The target is 4a-hydroxytetrahydrobiopterin dehydratase, an enzyme that helps recycle the cofactor tetrahydrobiopterin. The site spans a face of its beta sheet, a neighbouring loop and part of a helix.

Target sequence: MAASDRPAALTPEDAYRALKAHPAWIVERDRIHRDLRFGSFTAAMEFVNRVAAVAESVGHHPNVRLHEWCFVELEIYSHVSGGLTARDVELATAIDAIIDERPPT

The binder is a 114-residue nanobody, numbered sequentially rather than by an antibody scheme, with binding loops CDR1, CDR2 and CDR3.

Starting sequence: DVQLQESGGGLVQAGGSLRLSCAASGSIDQIDSMGWWRQAPGKEREFVARINMSGRKRLADSVKGRFTISIDSAENTLALQMNRLKPEDTAVYYCFAQGEKQYWGQGTQVTVSS

Co-folded model of the target and the binder:
């Protein structure tokens, strides 16, 4: 039986290619970042809670920084692969879907 | 809408410096972050540097220690100071702004001769 089901790290070229549709995510070697600004602390917190729900559903979690009451910084990476993985891109895609539903104000 | 106007590109010898500027105008209160991307001939566009409106900065590993990004909030002008330039830095540099929409400048050529 074939047994190789673990995702391999993406090459930098493959990561950039996958992220062409999501140019707001910044690739920094082994992780990706996105910054957002909201019109209120409550809106920022609501967004963070929606990100949390998506992360639980996908089984992959970002680092989240809410700072200066209305700025949210997201960081996604994979510890076990030594680089970006398809799951990092999947999470970024799902988070972008949340953002597209609720534009910053 | 947001308009981005770039300036400061040119030809420079390796080891030299250039400063790029990008003036933002229009509905700029909706911008969350601004930055620079670059594209060398035959290659995909790649991230260079970004700064959010709170002042937090991100730079690509390939330019850390050589490039500095800043924003003048009074002038709504993004700057990229490029020091110790290498031939590998040769590219078209694009100003980028992110809000509910994505905005790009027209690009400015930077050429670093060896």
């Amino acid at each position: 039986m074939a047994a190789s089901d673990r995702p391999a790290a993406l090459t930098p070229e493959d990561a950039y290619r996958a992220l062409k549709a999501h140019p707001a995510w910044i690739v920094e070697r082994d992780r990706i970042h996105r910054d957002l600004r909201f019109g209120s602390f409550t809106a920022a917190m609501e967004f963070v809670n929606r990100v949390a729900a998506v992360a639980e559903s996908v089984g992959h979690h970002p680092n989240v920084r809410l700072h200066e009451w209305c700025f949210v910084e997201l960081e996604i990476y994979s510890h076990v692969s030594g680089g970006l993985t398809a799951r990092d891109v999947e999470l970024a895609t799902a988070i972008d879907a949340i953002i597209d539903e609720r534009p910053p104000t | 809408d947001v308009q981005l106007q770039e300036s400061g590109g040119g030809l420079v010898q390796a080891g030299g410096s250039l400063r790029l500027s990008c003036a933002a105008s229009g509905s700029i209160d909706q911008i969350d972050s601004m930055g620079w991307w670059r594209q060398a001939p035959g290659k995909e566009r790649e991230f260079v540097a970004r700064i959010n409106m709170s002042g937090r900065k991100r730079l690509a590993d390939s330019v850390k220690g050589r490039f500095t990004i800043s924003i003048d909030s009074a002038e709504n002008t993004l700057a990229l100071q490029m020091n110790r330039l290498k031939p590998e830095d040769t590219a078209v540099y694009y100003c980028f702004a992110q809000g509910e929409k994505q905005y790009w400048g027209q690009g400015t050529q930077v050429t670093v001769s060896s």

All structures and binding effects here are computed predictions, and experiments might show something different.

## Variant 1

What does D32N+Q98V do to the starting design?

It is predicted to bind far better and becomes the incumbent, the design that further changes build on. The start has no reliable pose, but now binder Asn32 hydrogen-bonds to the backbone of target Asp35, while binder Val98 rests against target Ala24 and Ile26. Removing a negative charge beside an aspartate may help, as may matching a nonpolar patch with valine.

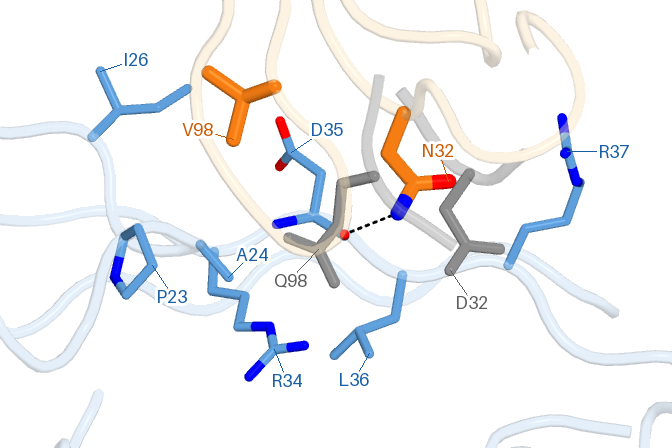
D32N+Q98V near target Ala24, Ile26 and Asp35, with old side chains gray, new ones orange and target residues blue. In every panel, a dashed line is a polar contact in that particular model; some don't hold up in repeat predictions, and the text doesn't count them.

## Variant 2

How does I31F+R56S+E100N compare?

Predicted binding is far worse, with no dependable pose. In the incumbent, binder Arg56 forms a salt bridge with target Glu73 and lies against target Arg65 and His67. Serine offers neither that charge nor that reach, a likely cause since the other two positions only graze the target.

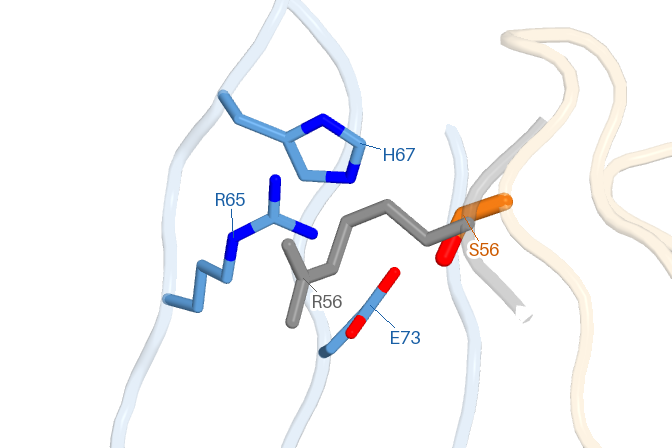
R56S beside target Arg65, His67 and Glu73.

## Variant 3

What follows from N52E+G99L+Q102Y?

This variant is predicted to bind far worse and finds no settled placement. Binder Asn52 and Gln102 ordinarily hydrogen-bond to target Glu73 and the Trp25 backbone, respectively. Glutamate at 52 would face the target's acidic Asp35 and Glu73, so repulsion is plausible, though the bulkier CDR3 could contribute.

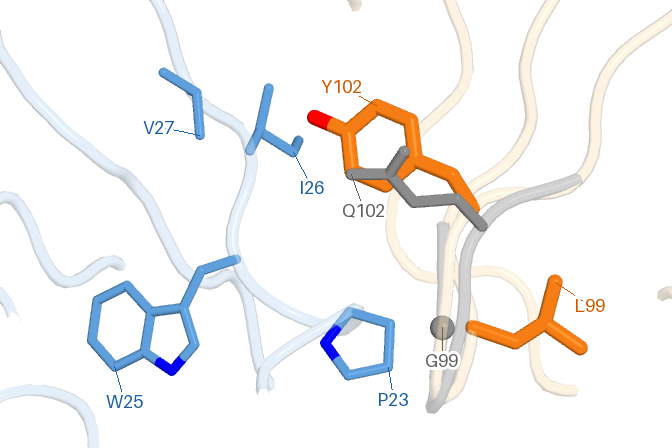
G99L+Q102Y, laid onto the incumbent's pose, near target Pro23, Trp25 and Ile26.

## Variant 4

Where does R56D+R58H+G99T lead?

The design is predicted to bind worse. Binder Asp56 pairs with target Arg65 but sits near the like charge of target Glu73. Binder His58 hydrogen-bonds to that glutamate, giving up arginine's salt bridges to target Glu28 and Glu75, probably a poor exchange. Binder Ser54 also loses its hydrogen bond to target His67.

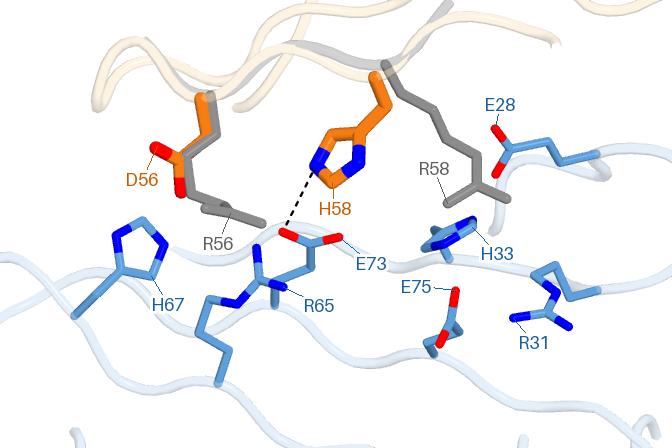
R56D+R58H among target Glu28, Arg65, Glu73 and Glu75.

## Variant 5

What does M53A do alone?

It is predicted to bind better and is carried forward. In CDR2, binder Met53 leans on target Phe71, whereas alanine only brushes target Phe71 and Arg37. These contacts do not explain the gain.

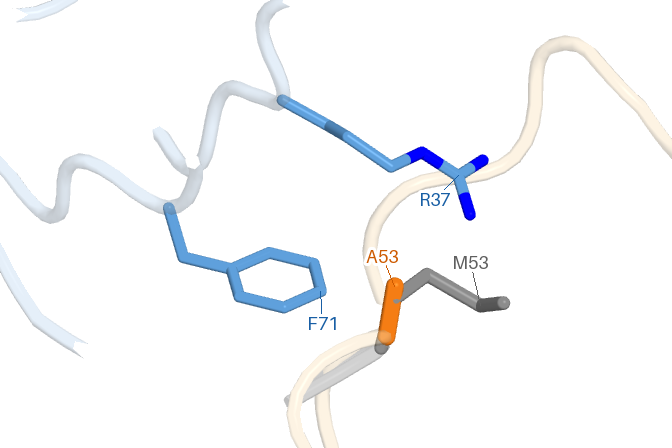
M53A beside target Arg37 and Phe71.

## Variant 6

How does I31L+N32Q+S54E fare?

Binding is predicted to be far worse, and the pose becomes uncertain. The incumbent's Asn32 hydrogen-bonds to the backbone of target Asp35, and its Ser54 to target His67. Longer side chains may not fit these close polar contacts, but no single change can be blamed.

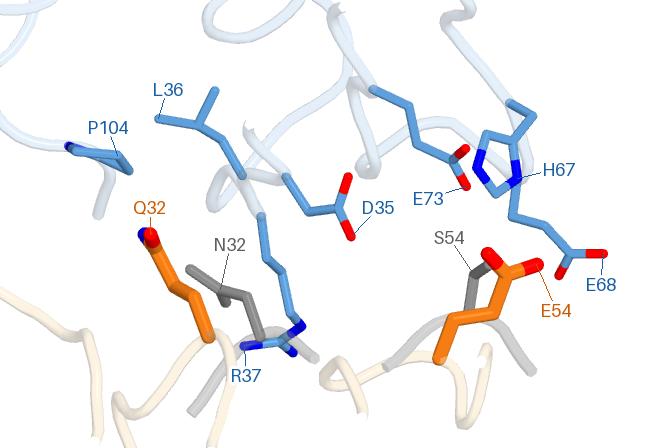
N32Q+S54E near target Asp35, His67 and Glu68.

## Variant 7

What about S33M+R56F?

The pair is predicted to bind far worse, leaving no clear pose. Binder Ser33 only skims target Ile26 and Asp35, and methionine may crowd that space. Phenylalanine at binder position 56 cannot replace the salt bridge to target Glu73.

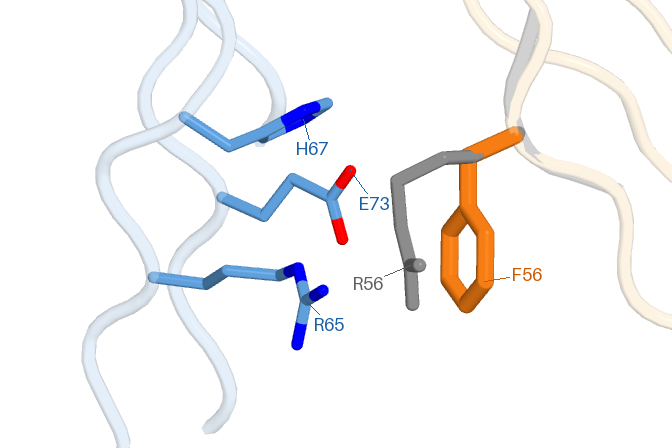
R56F, laid onto the incumbent's pose, near target Arg65, His67 and Glu73.

## Variant 8

What comes of R50S+N52I+G99D?

Predicted to bind better, it becomes the incumbent. This is despite losing binder Arg50's salt bridges to target Glu28 and Asp35, and binder Asn52's hydrogen bond to target Glu73. Binder Ile52 lies against target Asp35 and Glu73, while the binder's framework Phe47 gains contact with target Ile26 and His33. The small serine may let the surfaces settle closer.

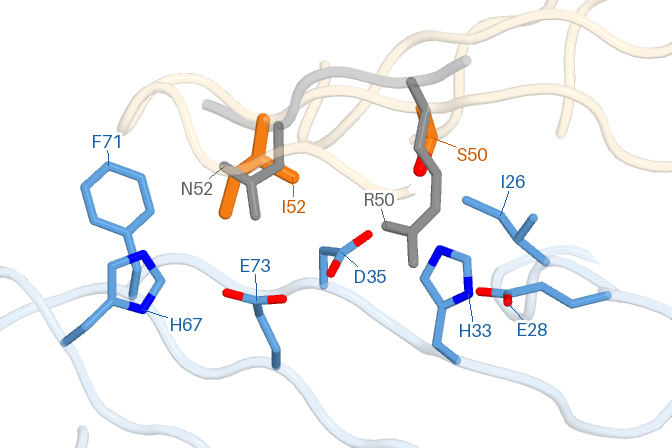
R50S+N52I near target Glu28, His33, Asp35 and Glu73.

## Variant 9

What is the effect of N32K?

This single change is predicted to make binding far worse, and no reliable pose remains. Binder Asn32 fits against target Asp35 and bonds to its backbone. Lysine might seem suited to an aspartate, but it may be too long, or be repelled by nearby target Arg37.

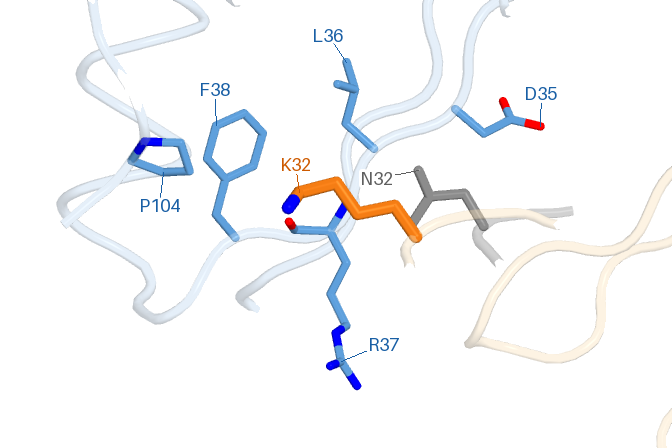
N32K beside target Asp35, Leu36 and Arg37.

## Variant 10

And what of S54R?

The variant is predicted to bind far worse, without a trustworthy pose. Binder Ser54 hydrogen-bonds to target His67 and nestles against target Phe71, a spot probably too confined for a long, charged arginine.

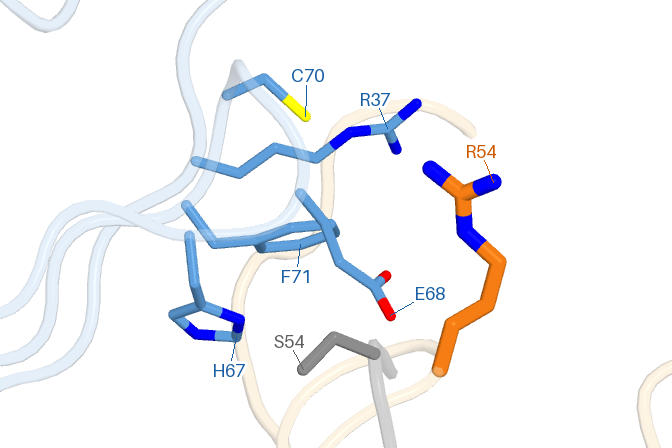
S54R near target His67, Glu68 and Phe71.

## Variant 11

How does the design respond to D29E+R56K+E100H?

It is predicted to bind far worse, and the pose shifts. Binder Lys56 keeps the salt bridge to target Glu73 but not arginine's contact with target Arg65 and His67. In the binder's CDR1, position 29 loses its backbone hydrogen bond to target Arg37, and Asn32 and Ser33 lose their bonds to target Asp35. New framework contacts apparently do not compensate.

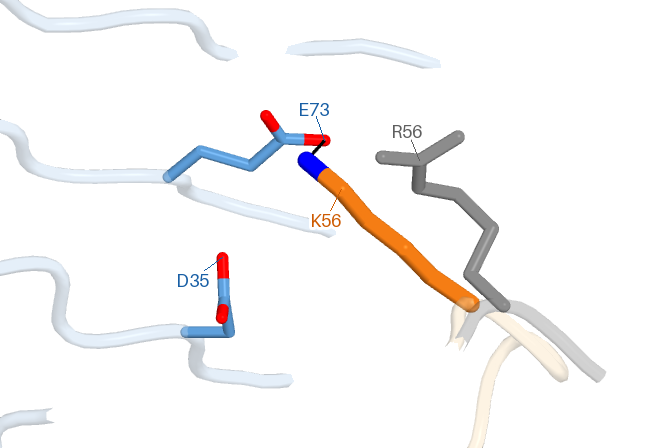
R56K near target Asp35 and Glu73, with the old binder laid onto the new pose.

## Variant 12

What happens with S33G+R56I?

Far worse binding is predicted, with no definite placement. Glycine removes the hydroxyl through which binder Ser33 can hydrogen-bond to target Asp35, and isoleucine removes binder Arg56's charge pairing with target Glu73. Either loss could matter.

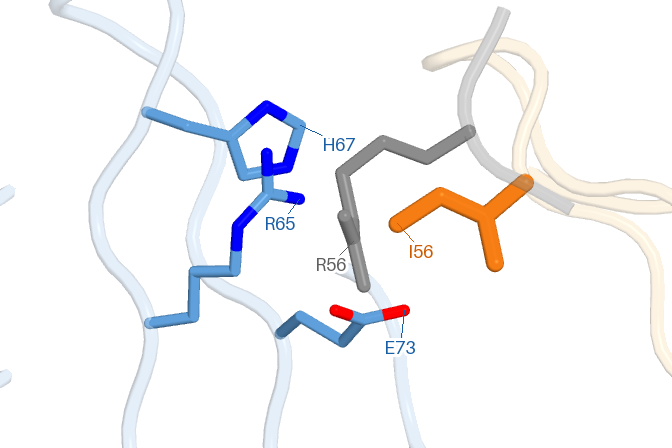
R56I beside target Arg65, His67 and Glu73.

## Variant 13

How does S50P turn out?

It is predicted to bind far worse and lacks a convincing pose. Binder Ser50 makes only glancing contact with target His33, so lost contact explains little. Proline more likely distorts the backbone at the start of CDR2.

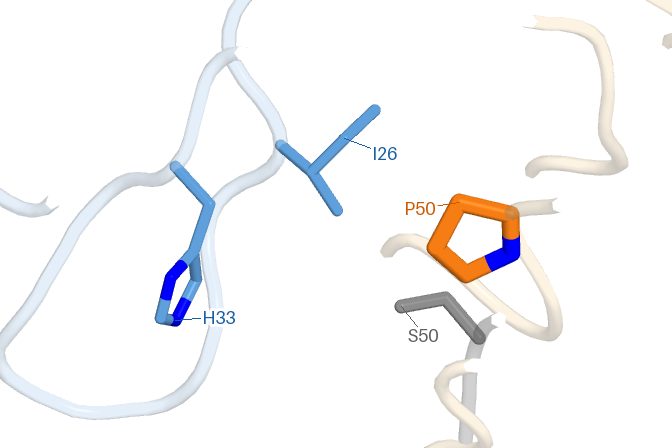
S50P near target Ile26 and His33.

## Variant 14

What does I31F+I52N+K101D bring?

The variant is predicted to bind better and takes over as incumbent. Restored binder Asn52 hydrogen-bonds to target Asp35 and Glu73, plausibly suiting those acids better than isoleucine. Binder Phe31 gains a backbone hydrogen bond to target Arg37, and binder Ser50 bonds to target His33, although binder Asn32 and Ser33 lose their hydrogen bonds to target Asp35. Binder position 101 stays peripheral.

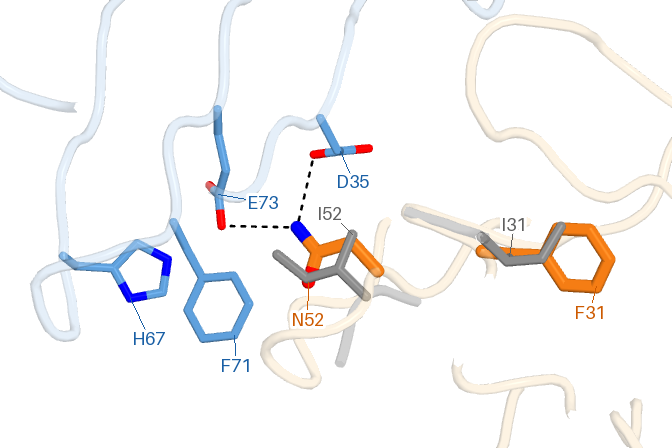
I31F+I52N with target Asp35, Phe71 and Glu73.

## Variant 15

Where does R56K+E100M+D101W leave the design?

The prediction is far worse binding. Binder Lys56 still pairs with target Glu73, binder Met100 reaches target Ile99, and binder Trp101 finds no steady partner. Binder Phe47's packing and Ser50's hydrogen bond at target His33 both disappear, which may account for the decline.

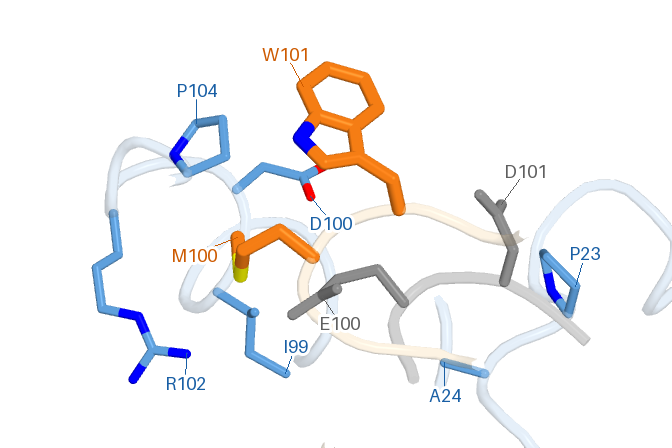
E100M+D101W with target Pro23, Ala24 and Ile99.

## Variant 16

How does F31V+S54L+E100D measure up?

It is predicted to bind worse. Binder Leu54 adds contact with target His67 and Glu68, and binder Asp100 forms a salt bridge with target Arg34. However, binder position 31 loses its backbone bond to target Arg37, and binder Asn52 its bond to target Asp35. These losses may outweigh the gains, which include renewed CDR1 hydrogen bonds to that aspartate.

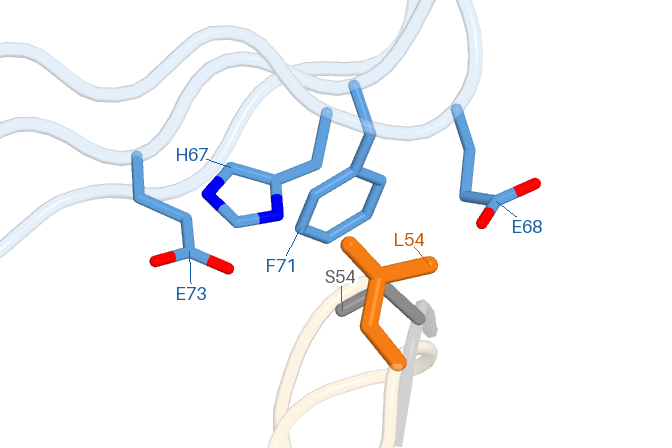
S54L among target His67, Glu68 and Phe71.

## Variant 17

What results from F96M+E100L+D101E?

This combination is predicted to bind worse. Binder Met96 meets target Ile26 as phenylalanine does, and the other two positions remain marginal. The binder's Arg45 and Phe47 lose contact with target Tyr16 and His33, respectively, suggesting a less snugly seated framework.

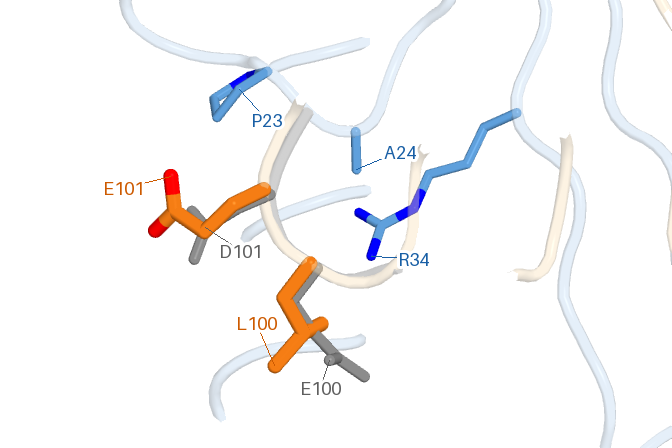
E100L+D101E near target Pro23, Ala24 and Arg34.

## What the predictions favor

The best design overall is variant 14, predicted to bind far better than the start. It carries I31F+D32N+R50S+M53A+Q98V+G99D+K101D.

Final sequence: DVQLQESGGGLVQAGGSLRLSCAASGSIDQFNSMGWWRQAPGKEREFVASINASGRKRLADSVKGRFTISIDSAENTLALQMNRLKPEDTAVYYCFAVDEDQYWGQGTQVTVSS

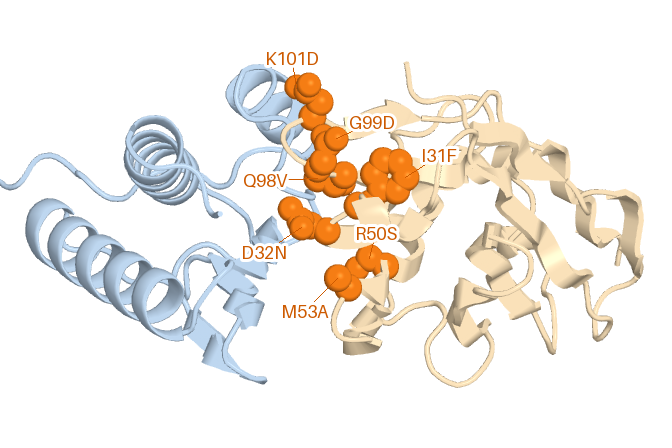
The final complex, with the target pale blue, the binder pale orange and side chains that differ from the start as orange spheres.

On the target's sheet, the predictions favor compact binder side chains: Asn32 and Ser33 against target Asp35, Ser50 at target His33, and Ala53 and Ser54 beside target Phe71. Binder Asn52 links target Asp35 and Glu73, though isoleucine is tolerated, and the CDR1 backbone holds target Arg37.

Long positive side chains suit the target's glutamates, with binder Arg56 reaching target Glu73 and binder Arg58 reaching target Glu28 and Glu75. Every variant replacing Arg56, even with lysine, is predicted to bind worse, although each carries other changes too. Nonpolar binder residues Phe47, Phe96 and Val98 cover target Ile26, while the binder's Trp37 and Arg45 rest on target Tyr16.

The clearest things to avoid in the binder are lysine at 32, proline at 50 and arginine at 54, each enough alone to unsettle the predicted pose. Overall, the predictions appear to favor close fit over simply adding bulk or salt bridges.